A binding site built mainly from helices poses a particular chemical problem: most backbone polar groups are already paired, so a partner has to fit a surface made largely of side chains. On the target studied here, a PIN domain-containing protein from a Flavobacteriales bacterium, that surface mixed nonpolar methionine, leucine and alanine with polar and positively charged residues. The binder was a nanobody (VHH). All structures and outcomes were computed rather than measured, so every effect on binding is a prediction.

Target sequence: MMRVLVDSDVVIAAMAGNEDQSASSTVVMNALSAGAFTGLTTPILLANIMYILGNKWRVSRKYQDRPRVARAMNSLLPMFTLLPVNMADFYASLASEFADLEDAVQHSAAVHAGNVDAILTCNVKDYRTASLP

Starting nanobody: EVQLVESGGGLVQPGGSLRLSCTASGMNYWFSVMGWYRQAPGNQRELAATINNAGNTDYADSVKGRFTISRDKNTVYLQMNSLKPEDTAVYYCHLETLMPYVEQDDYWGQGTQVTVSS

Here is the predicted structure of the unmutated complex.
Amino acid sequence: MMRVLVDSDVVIAAMAGNEDQSASSTVVMNALSAGAFTGLTTPILLANIMYILGNKWRVSRKYQDRPRVARAMNSLLPMFTLLPVNMADFYASLASEFADLEDAVQHSAAVHAGNVDAILTCNVKDYRTASLP
Amino acid sequence: EVQLVESGGGLVQPGGSLRLSCTASGMNYWFSVMGWYRQAPGNQRELAATINNAGNTDYADSVKGRFTISRDKNTVYLQMNSLKPEDTAVYYCHLETLMPYVEQDDYWGQGTQVTVSS
């Protein structure tokens, strides 16, 4: 089965839910949910998603709606297999020519895993994967 | 527009079985919780079972071990075994979308009657 690292921008785009920009990202997330490929993620990508949901669903300026964020994360986490990120990935990112250092870390983690078939992202410049809107 | 279409209700003897189904149309299914609520006459609507897009389930204590919820994409099923007269109720399909940027985050079916009687 194909092993695909799904960048957070693909997941976030699918979460946006508007019909015009979500078509490609939604197709990816529907396929992942249906088990068409093995979805990979990293601790960094998951933390980004959780942060965005926590900011969206607040009960006050100080506090998140934690039960709602938890329901969403409990639905999202099982869709993925986690790739580890280690210190070497951060050093590789700093030495790279990637414009976005966070993207460089994800790329390094995928390379170190050695069994990642593709990286799906909305930013094709940084990767040799299919472009997503 | 989102529509939930239920089927599978009916009359059954105590100890019998029924299987409910519900299909959601007009929505993305990858990020949602679907489930069944029930309402007997004179009572409040109560949760029977839920299942999220990853297959994680939750059951009311009154149905554990007798009801099994399952899901295939946008269709949810409730297998009801060892039915008792107290399971008699209108069963409503429910969908909660977990999408953060929506105007409406939950939807209900029209309901299907389940009657357990000799």
């Amino acid at each position: 089965m194909m092993r695909v690292l799904v960048d957070s921008d693909v997941v976030i785009a699918a979460m946006a839910g508007n019909e015009d920009q979500s078509a490609s990202s939604t197709v990816v997330m529907n396929a992942l949910s249906a088990g068409a490929f093995t979805g990979l993620t990293t601790p960094i990508l998951l933390a980004n998603i959780m942060y965005i949901l926590g900011n969206k669903w607040r009960v006050s300026r100080k506090y998140q709606d934690r039960p709602r964020v938890a329901r969403a994360m409990n639905s999202l986490l099982p869709m993925f297999t986690l790739l580890p990120v280690n210190m070497a990935d951060f050093y590789a990112s700093l030495a790279s020519e990637f414009a976005d250092l966070e993207d460089a870390v994800q790329h390094s983690a995928a390379v170190h895993a050695g069994n990642v078939d593709a990286i799906l992202t909305c930013n094709v410049k940084d990767y040799r994967t299919a472009s997503l809107p | 527009e989102v529509q939930l279409v239920e089927s599978g209700g009916g009359l059954v003897q105590p100890g019998g079985s029924l299987r409910l189904s519900c299909t959601a149309s007009g929505m993305n299914y990858w990020f949602s919780v679907m489930g069944w609520y029930r309402q007997a006459p004179g009572n409040q609507r109560e949760l029977a079972a839920t299942i999220n897009n990853a297959g994680n389930t939750d059951y009311a204590d009154s149905v554990k071990g007798r009801f099994t919820i399952s899901r295939d994409k946008n269709t949810v099923y409730l297998q009801m075994n060892s039915l008792k007269p107290e399971d008699t109720a209108v069963y409503y399909c429910h969908l909660e979308t977990l999408m953060p940027y929506v105007e409406q985050d939950d939807y209900w079916g029209q309901g299907t009657q389940v009657t357990v009687s000799s």

Residues are numbered sequentially along each chain, not by an antibody convention. Each trial changed the parent, meaning the best nanobody up to that point.

## Trial 1

With aspartate in place of Tyr101, the binder was predicted to hold the target less firmly, and the parent was kept. This CDR3 tyrosine had rested against the target's Ala16 and Lys56, whereas the variant could not be placed reliably. Although a carboxylate can pair with lysine, the short aspartate probably could not replace the packing of a ring.

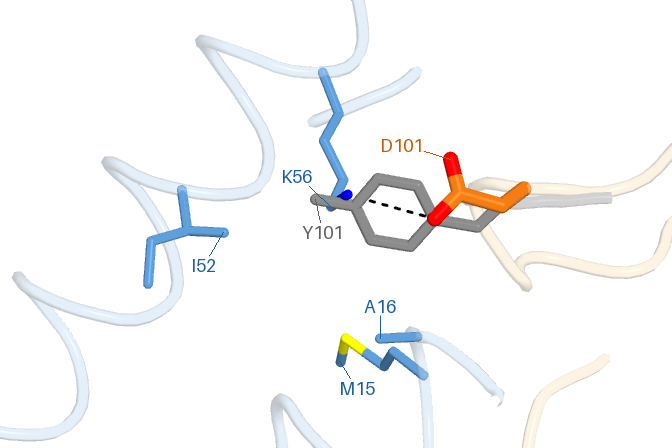
Aspartate (orange) in place of Tyr101 (gray), with target residues including Ala16 and Lys56 in blue. Only one of the repeated predictions is pictured each time, with dashes for its possible hydrogen bonds; the discussion ignores those that don't recur across predictions.

## Trial 2

Once aspartate stood in place of Tyr29, phenylalanine in place of Asn53 and lysine in place of Leu98, the modelled grip was looser than the parent's. Tyr29 had touched the target's Asn30, Asn53 had hydrogen-bonded to the backbone of its Ser75, and Leu98 had lain against its Arg71 and Ala72. No dependable binding mode emerged. Lysine beside an arginine may have been repelled, but the three changes could not be separated.

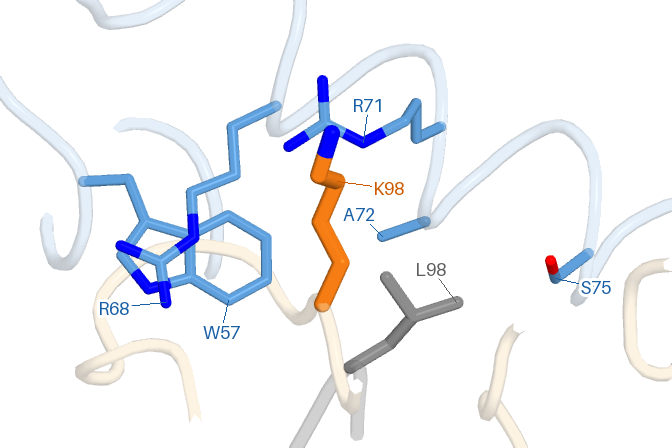
Lysine in place of Leu98, with the variant laid onto the parent's pose near target Arg68, Arg71 and Ala72.

## Trial 3

With glutamine in place of Asn56, histidine in place of Tyr101 and serine in place of Asp105, the predicted interaction was roughly preserved, and the parent stayed. Histidine kept the packing against target Ala16 and Lys56, consistent with a ring being useful there. The hydrogen bond from Asn56 to the target's Asn74 backbone was lost, as were the salt bridge from Asp105 to its Arg68 and the contact of binder Trp30 with its Asn30. None appeared essential in this combination.

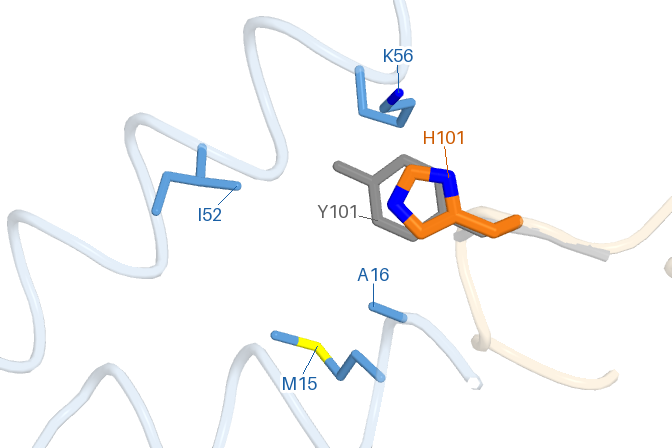
Histidine in place of Tyr101, beside target Met15, Ala16 and Lys56.

## Trial 4

Given phenylalanine in place of Tyr29, glutamate in place of Leu98 and asparagine in place of Asp105, the binder was computed to engage the target worse than the parent did. Its position was too uncertain to show what became of the contacts with target Asn30, Arg68, Arg71 and Ala72. Both charges had now fared poorly at binder position 98, suggesting a preference for nonpolar packing, although neither was tested alone.

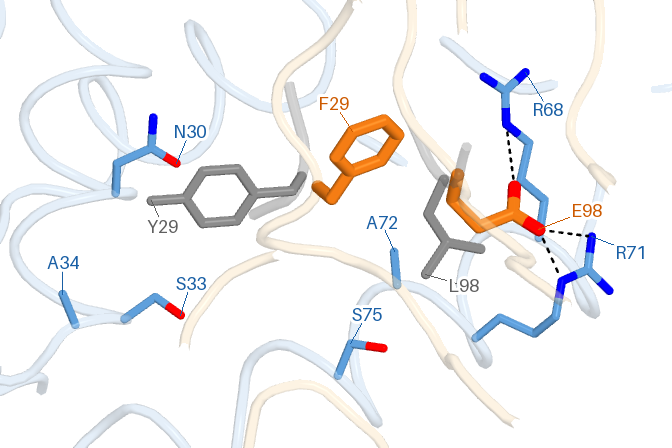
Glutamate in place of Leu98 and phenylalanine in place of Tyr29, with target Asn30, Arg71 and Ala72.

## Trial 5

This trial put glutamine in place of both Val33 and Asn53, and arginine in place of Pro100. Predicted affinity worsened, and no reliable complex was obtained. Val33 had made no steady contact, but Asn53 had bonded to the target's backbone, and Pro100 had nestled among its Met15, Leu53, Lys56 and Trp57. Arginine plausibly suited that largely nonpolar, lysine-edged patch poorly, though the other changes may have contributed.

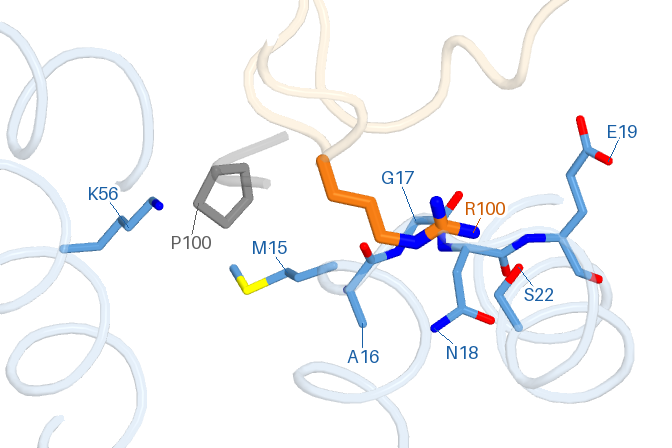
Arginine in place of Pro100, with the variant laid onto the parent's pose near target Met15, Ala16 and Lys56.

## Trial 6

Proline in place of Asp105 was evaluated, and the prediction was favorable, making this variant the parent. The salt bridge from CDR3 to target Arg68 gave way to a glancing contact, so the contacts did not explain the gain. Proline restricts the backbone and may have steadied the loop in a useful shape.

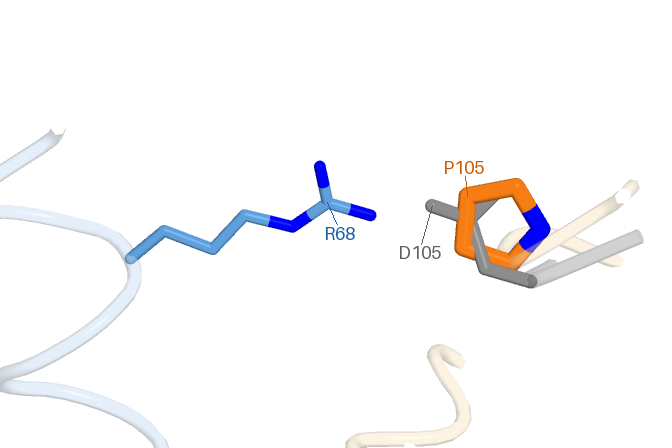
Proline in place of Asp105, beside target Arg68.

## Trial 7

With isoleucine in place of Thr57, the binder was expected to hold the target about as firmly, and the change was not adopted. Neither side chain at this CDR2 position made lasting contact with the target, so the added nonpolar surface presumably had nothing to meet.

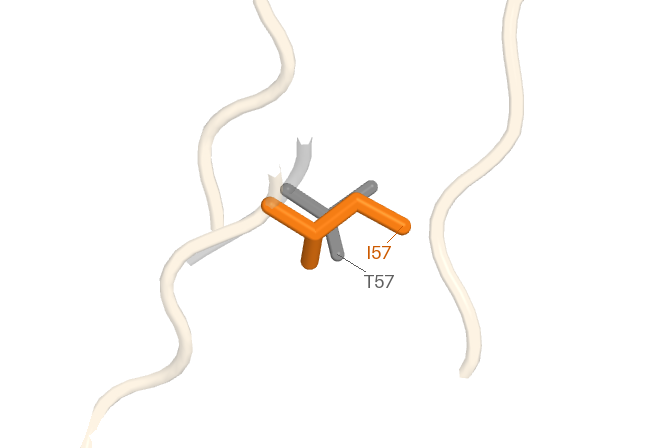
Isoleucine in place of Thr57, with no target residue close enough to be drawn.

## Trial 8

Once valine stood in place of Phe31, arginine in place of Asn53, leucine in place of Asn56 and proline in place of Tyr101, the predicted grip was far looser. Phe31 in CDR1 had spanned the target's Met15, Ala72, Ser75 and Leu76, while the asparagines had bonded to its backbone. The variant found no convincing orientation. Removing aromatic packing and hydrogen-bonding amides together probably weakened all three loops' contributions.

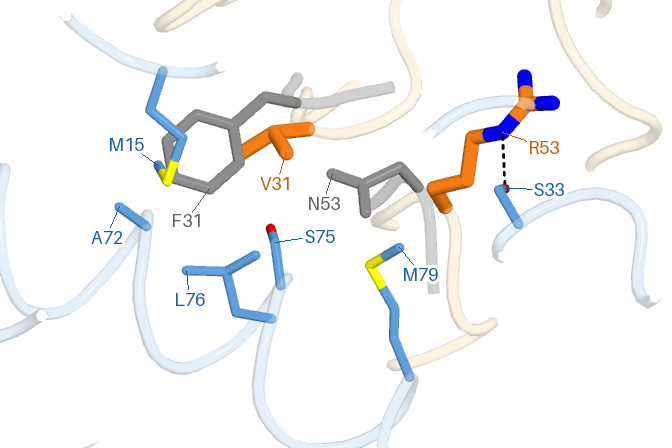
Valine in place of Phe31 and arginine in place of Asn53, with target Met15, Ser75 and Leu76.

## Trial 9

With valine in place of Ala54, serine in place of Asn56, isoleucine in place of Thr57 and asparagine in place of Asp106, the modelled interaction was strengthened, and all four changes were carried forward. Alanine had reached only the target's Pro78, whereas valine also met its Ser75 and Met79. The other three new residues made no steady contact, so the bond from position 56 to target Asn74 was given up. Binder Pro105 also settled against target Arg68. Fuller nonpolar packing by valine was a plausible cause, but it was not isolated.

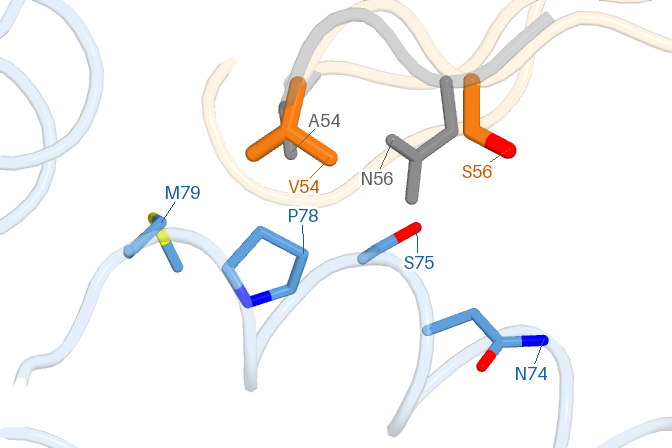
Valine in place of Ala54 and serine in place of Asn56, with target Asn74, Ser75, Pro78 and Met79.

## Trial 10

Given methionine in place of Trp30, leucine in place of Met99 and isoleucine in place of Pro100, the binder was predicted to engage the target better, and it became the parent.

In CDR1, methionine kept the tryptophan's contacts with target Met29 and Asn30, added Ser33, and gave up Ala14, Met15 and Met79. The binder's Phe31 gained the target's Ala14 and Met29 while leaving its Ala72 and Ser75, and binder Asn52 lost a hydrogen bond to that serine.

In CDR3, leucine retained target Met15 and added Gly17. Isoleucine exchanged target Trp57 for Ile12 and formed a backbone-to-backbone hydrogen bond with target Met15. Unlike proline, isoleucine has a backbone NH to donate, which may have allowed this bond, although the gain belonged to the three changes jointly.

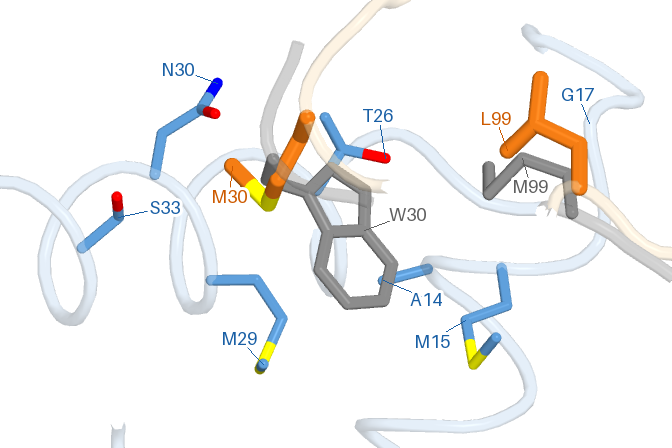
Methionine in place of Trp30 and leucine in place of Met99, with target Met15, Gly17, Met29 and Asn30.

## Trial 11

This trial put leucine in place of Asn28, valine in place of Ile100 and tryptophan in place of Tyr101. Computed affinity worsened greatly. Leucine made fuller contact with target Thr26, and the backbone hydrogen bonds from CDR3 survived. However, the shorter valine lost the target's Ile12 and Leu53 while gaining its Trp57, and tryptophan lost the tyrosine's hydrogen bond to its Lys56. Backbone pairing was apparently insufficient without well-fitted side chains.

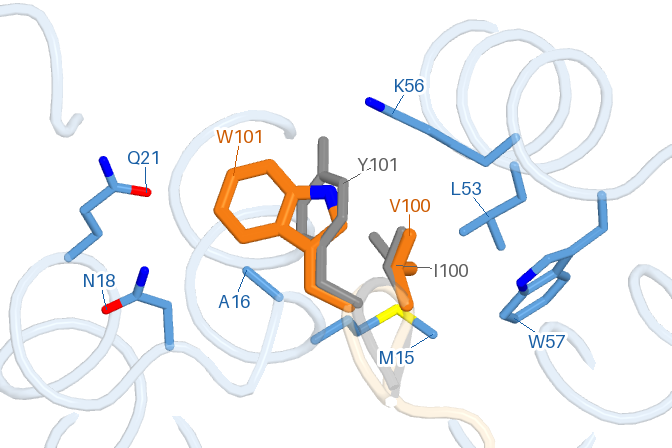
Valine in place of Ile100 and tryptophan in place of Tyr101, with target Met15, Ala16, Leu53 and Lys56.

## Trial 12

Aspartate in place of both Thr97 and Tyr101, with glutamine in place of both Leu99 and Val102, drew an unfavorable prediction. Positions 97 and 102 only grazed target Arg68, before and after. Glutamine at 99 lost the leucine's packing against target Met15 and Gly17, and aspartate at 101 lost the hydrogen bonds to target Ala16 and Lys56. Elsewhere, binder Ile100 gained a backbone hydrogen bond to the target's Trp57, but binder Phe31 and Leu98 parted from its Met29 and Ala72, respectively. The more polar loop seemed to fit less closely.

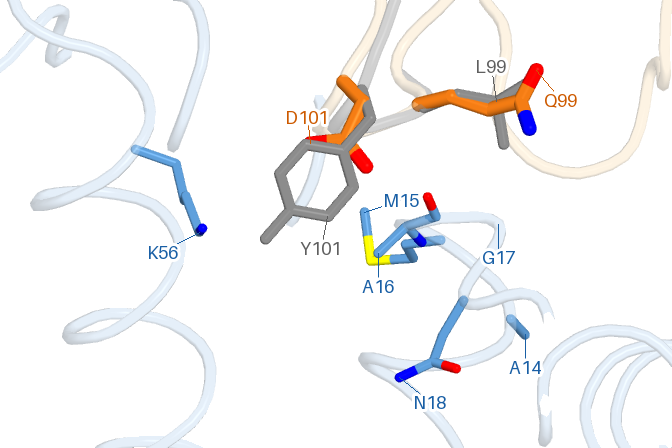
Glutamine in place of Leu99 and aspartate in place of Tyr101, with target Met15, Ala16, Gly17 and Lys56.

## Trial 13

With arginine in place of Asn52, phenylalanine in place of Tyr101 and alanine in place of Pro105, the binder was predicted to hold the target far less firmly. In the parent, Asn52 had bonded to the target's Asn74 backbone, Tyr101 had bonded to its Lys56, and Pro105 had leaned on its Arg68. Loss of the tyrosine hydroxyl, the bulk of arginine or a more flexible loop could each have mattered, but the variant's placement was too uncertain to tell.

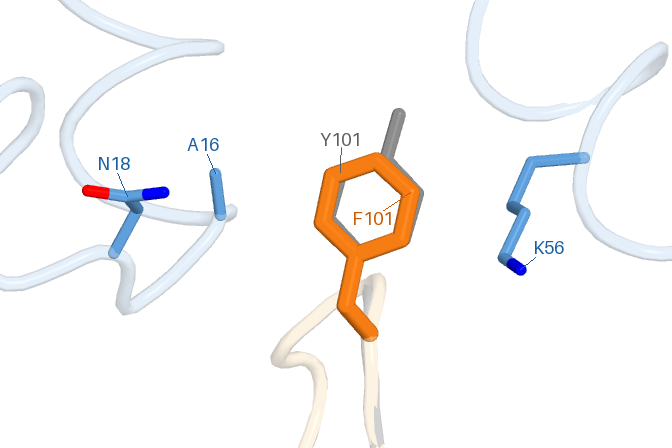
Phenylalanine in place of Tyr101, beside target Ala16, Asn18 and Lys56.

## Trial 14

Once leucine stood in place of Asn52, and tryptophan in place of both Thr97 and Ile100, the modelled grip was far looser, with no trustworthy bound arrangement. Ile100 had fitted among target Ile12, Met15, Leu53 and Lys56, where an indole may have been too large. Leucine also lacked the asparagine's hydrogen-bonding amide, while Thr97 had merely brushed target Arg68.

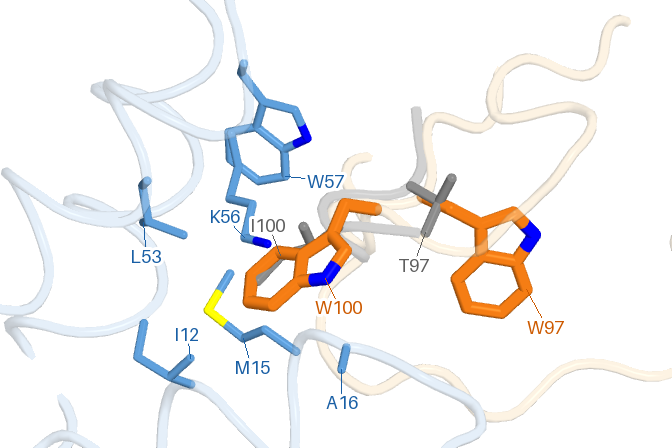
Tryptophan in place of both Ile100 and Thr97, with target Ile12, Met15, Leu53 and Trp57.

## Trial 15

With tryptophan in place of Leu98, valine in place of Tyr101 and glutamine in place of both Val102 and Pro105, the predicted interaction was severely undermined. No new contacts could be assigned with confidence. Possible causes included crowding where leucine had met target Arg71 and Ala72, loss of the tyrosine's bond to target Lys56, and removal of the proline's constraint.

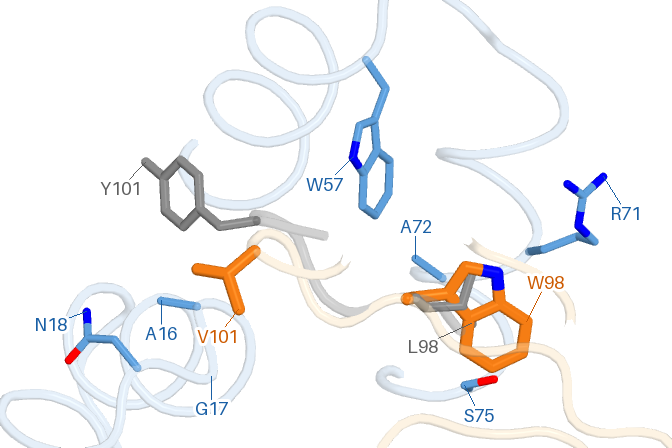
Tryptophan in place of Leu98 and valine in place of Tyr101, with target Ala16, Arg71 and Ala72.

## The resulting design

The best design was that of trial 10, which was predicted to bind far better than the starting nanobody, although its interface was modelled with only moderate confidence. It carried Pro105 from trial 6; Val54, Ser56, Ile57 and Asn106 from trial 9; and Met30, Leu99 and Ile100 from trial 10.

Final nanobody: EVQLVESGGGLVQPGGSLRLSCTASGMNYMFSVMGWYRQAPGNQRELAATINNVGSIDYADSVKGRFTISRDKNTVYLQMNSLKPEDTAVYYCHLETLLIYVEQPNYWGQGTQVTVSS

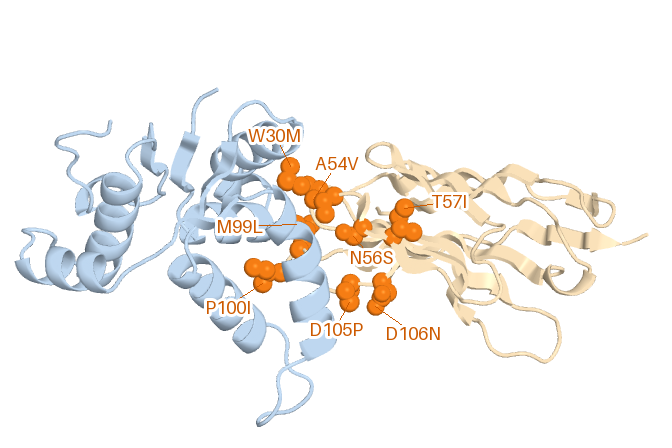
The final complex, with the target pale blue, the binder pale orange and the side chains that differ from the start as orange spheres.

The predictions favored nonpolar packing around the target's Met15, supplied by the binder's aromatic Phe31 and aliphatic Leu99 and Ile100. They also favored backbone pairing from binder positions 100 and 101 to target Met15 and Ala16, and a ring capable of hydrogen bonding at 101, where tyrosine reached target Lys56. Around this core, the preferred design set moderately sized nonpolar side chains at positions 30, 54 and 98 against target Met29, Pro78 and Ala72, respectively, and had proline at 105. The amides of binder Asn52 and Asn53 bonded to the target's backbone, and binder Glu96, which was never varied, paired with its Arg71.

The predictions disfavored aspartate at binder position 101. Less certainly, because the changes came in groups, they disfavored charge or great bulk at 98 and 100, a smaller side chain at 31 or 100, a polar one at 99, and loss of the amides at 52 and 53. Despite the target's basic residues, they generally favored close nonpolar fit and backbone hydrogen bonds over added negative charge.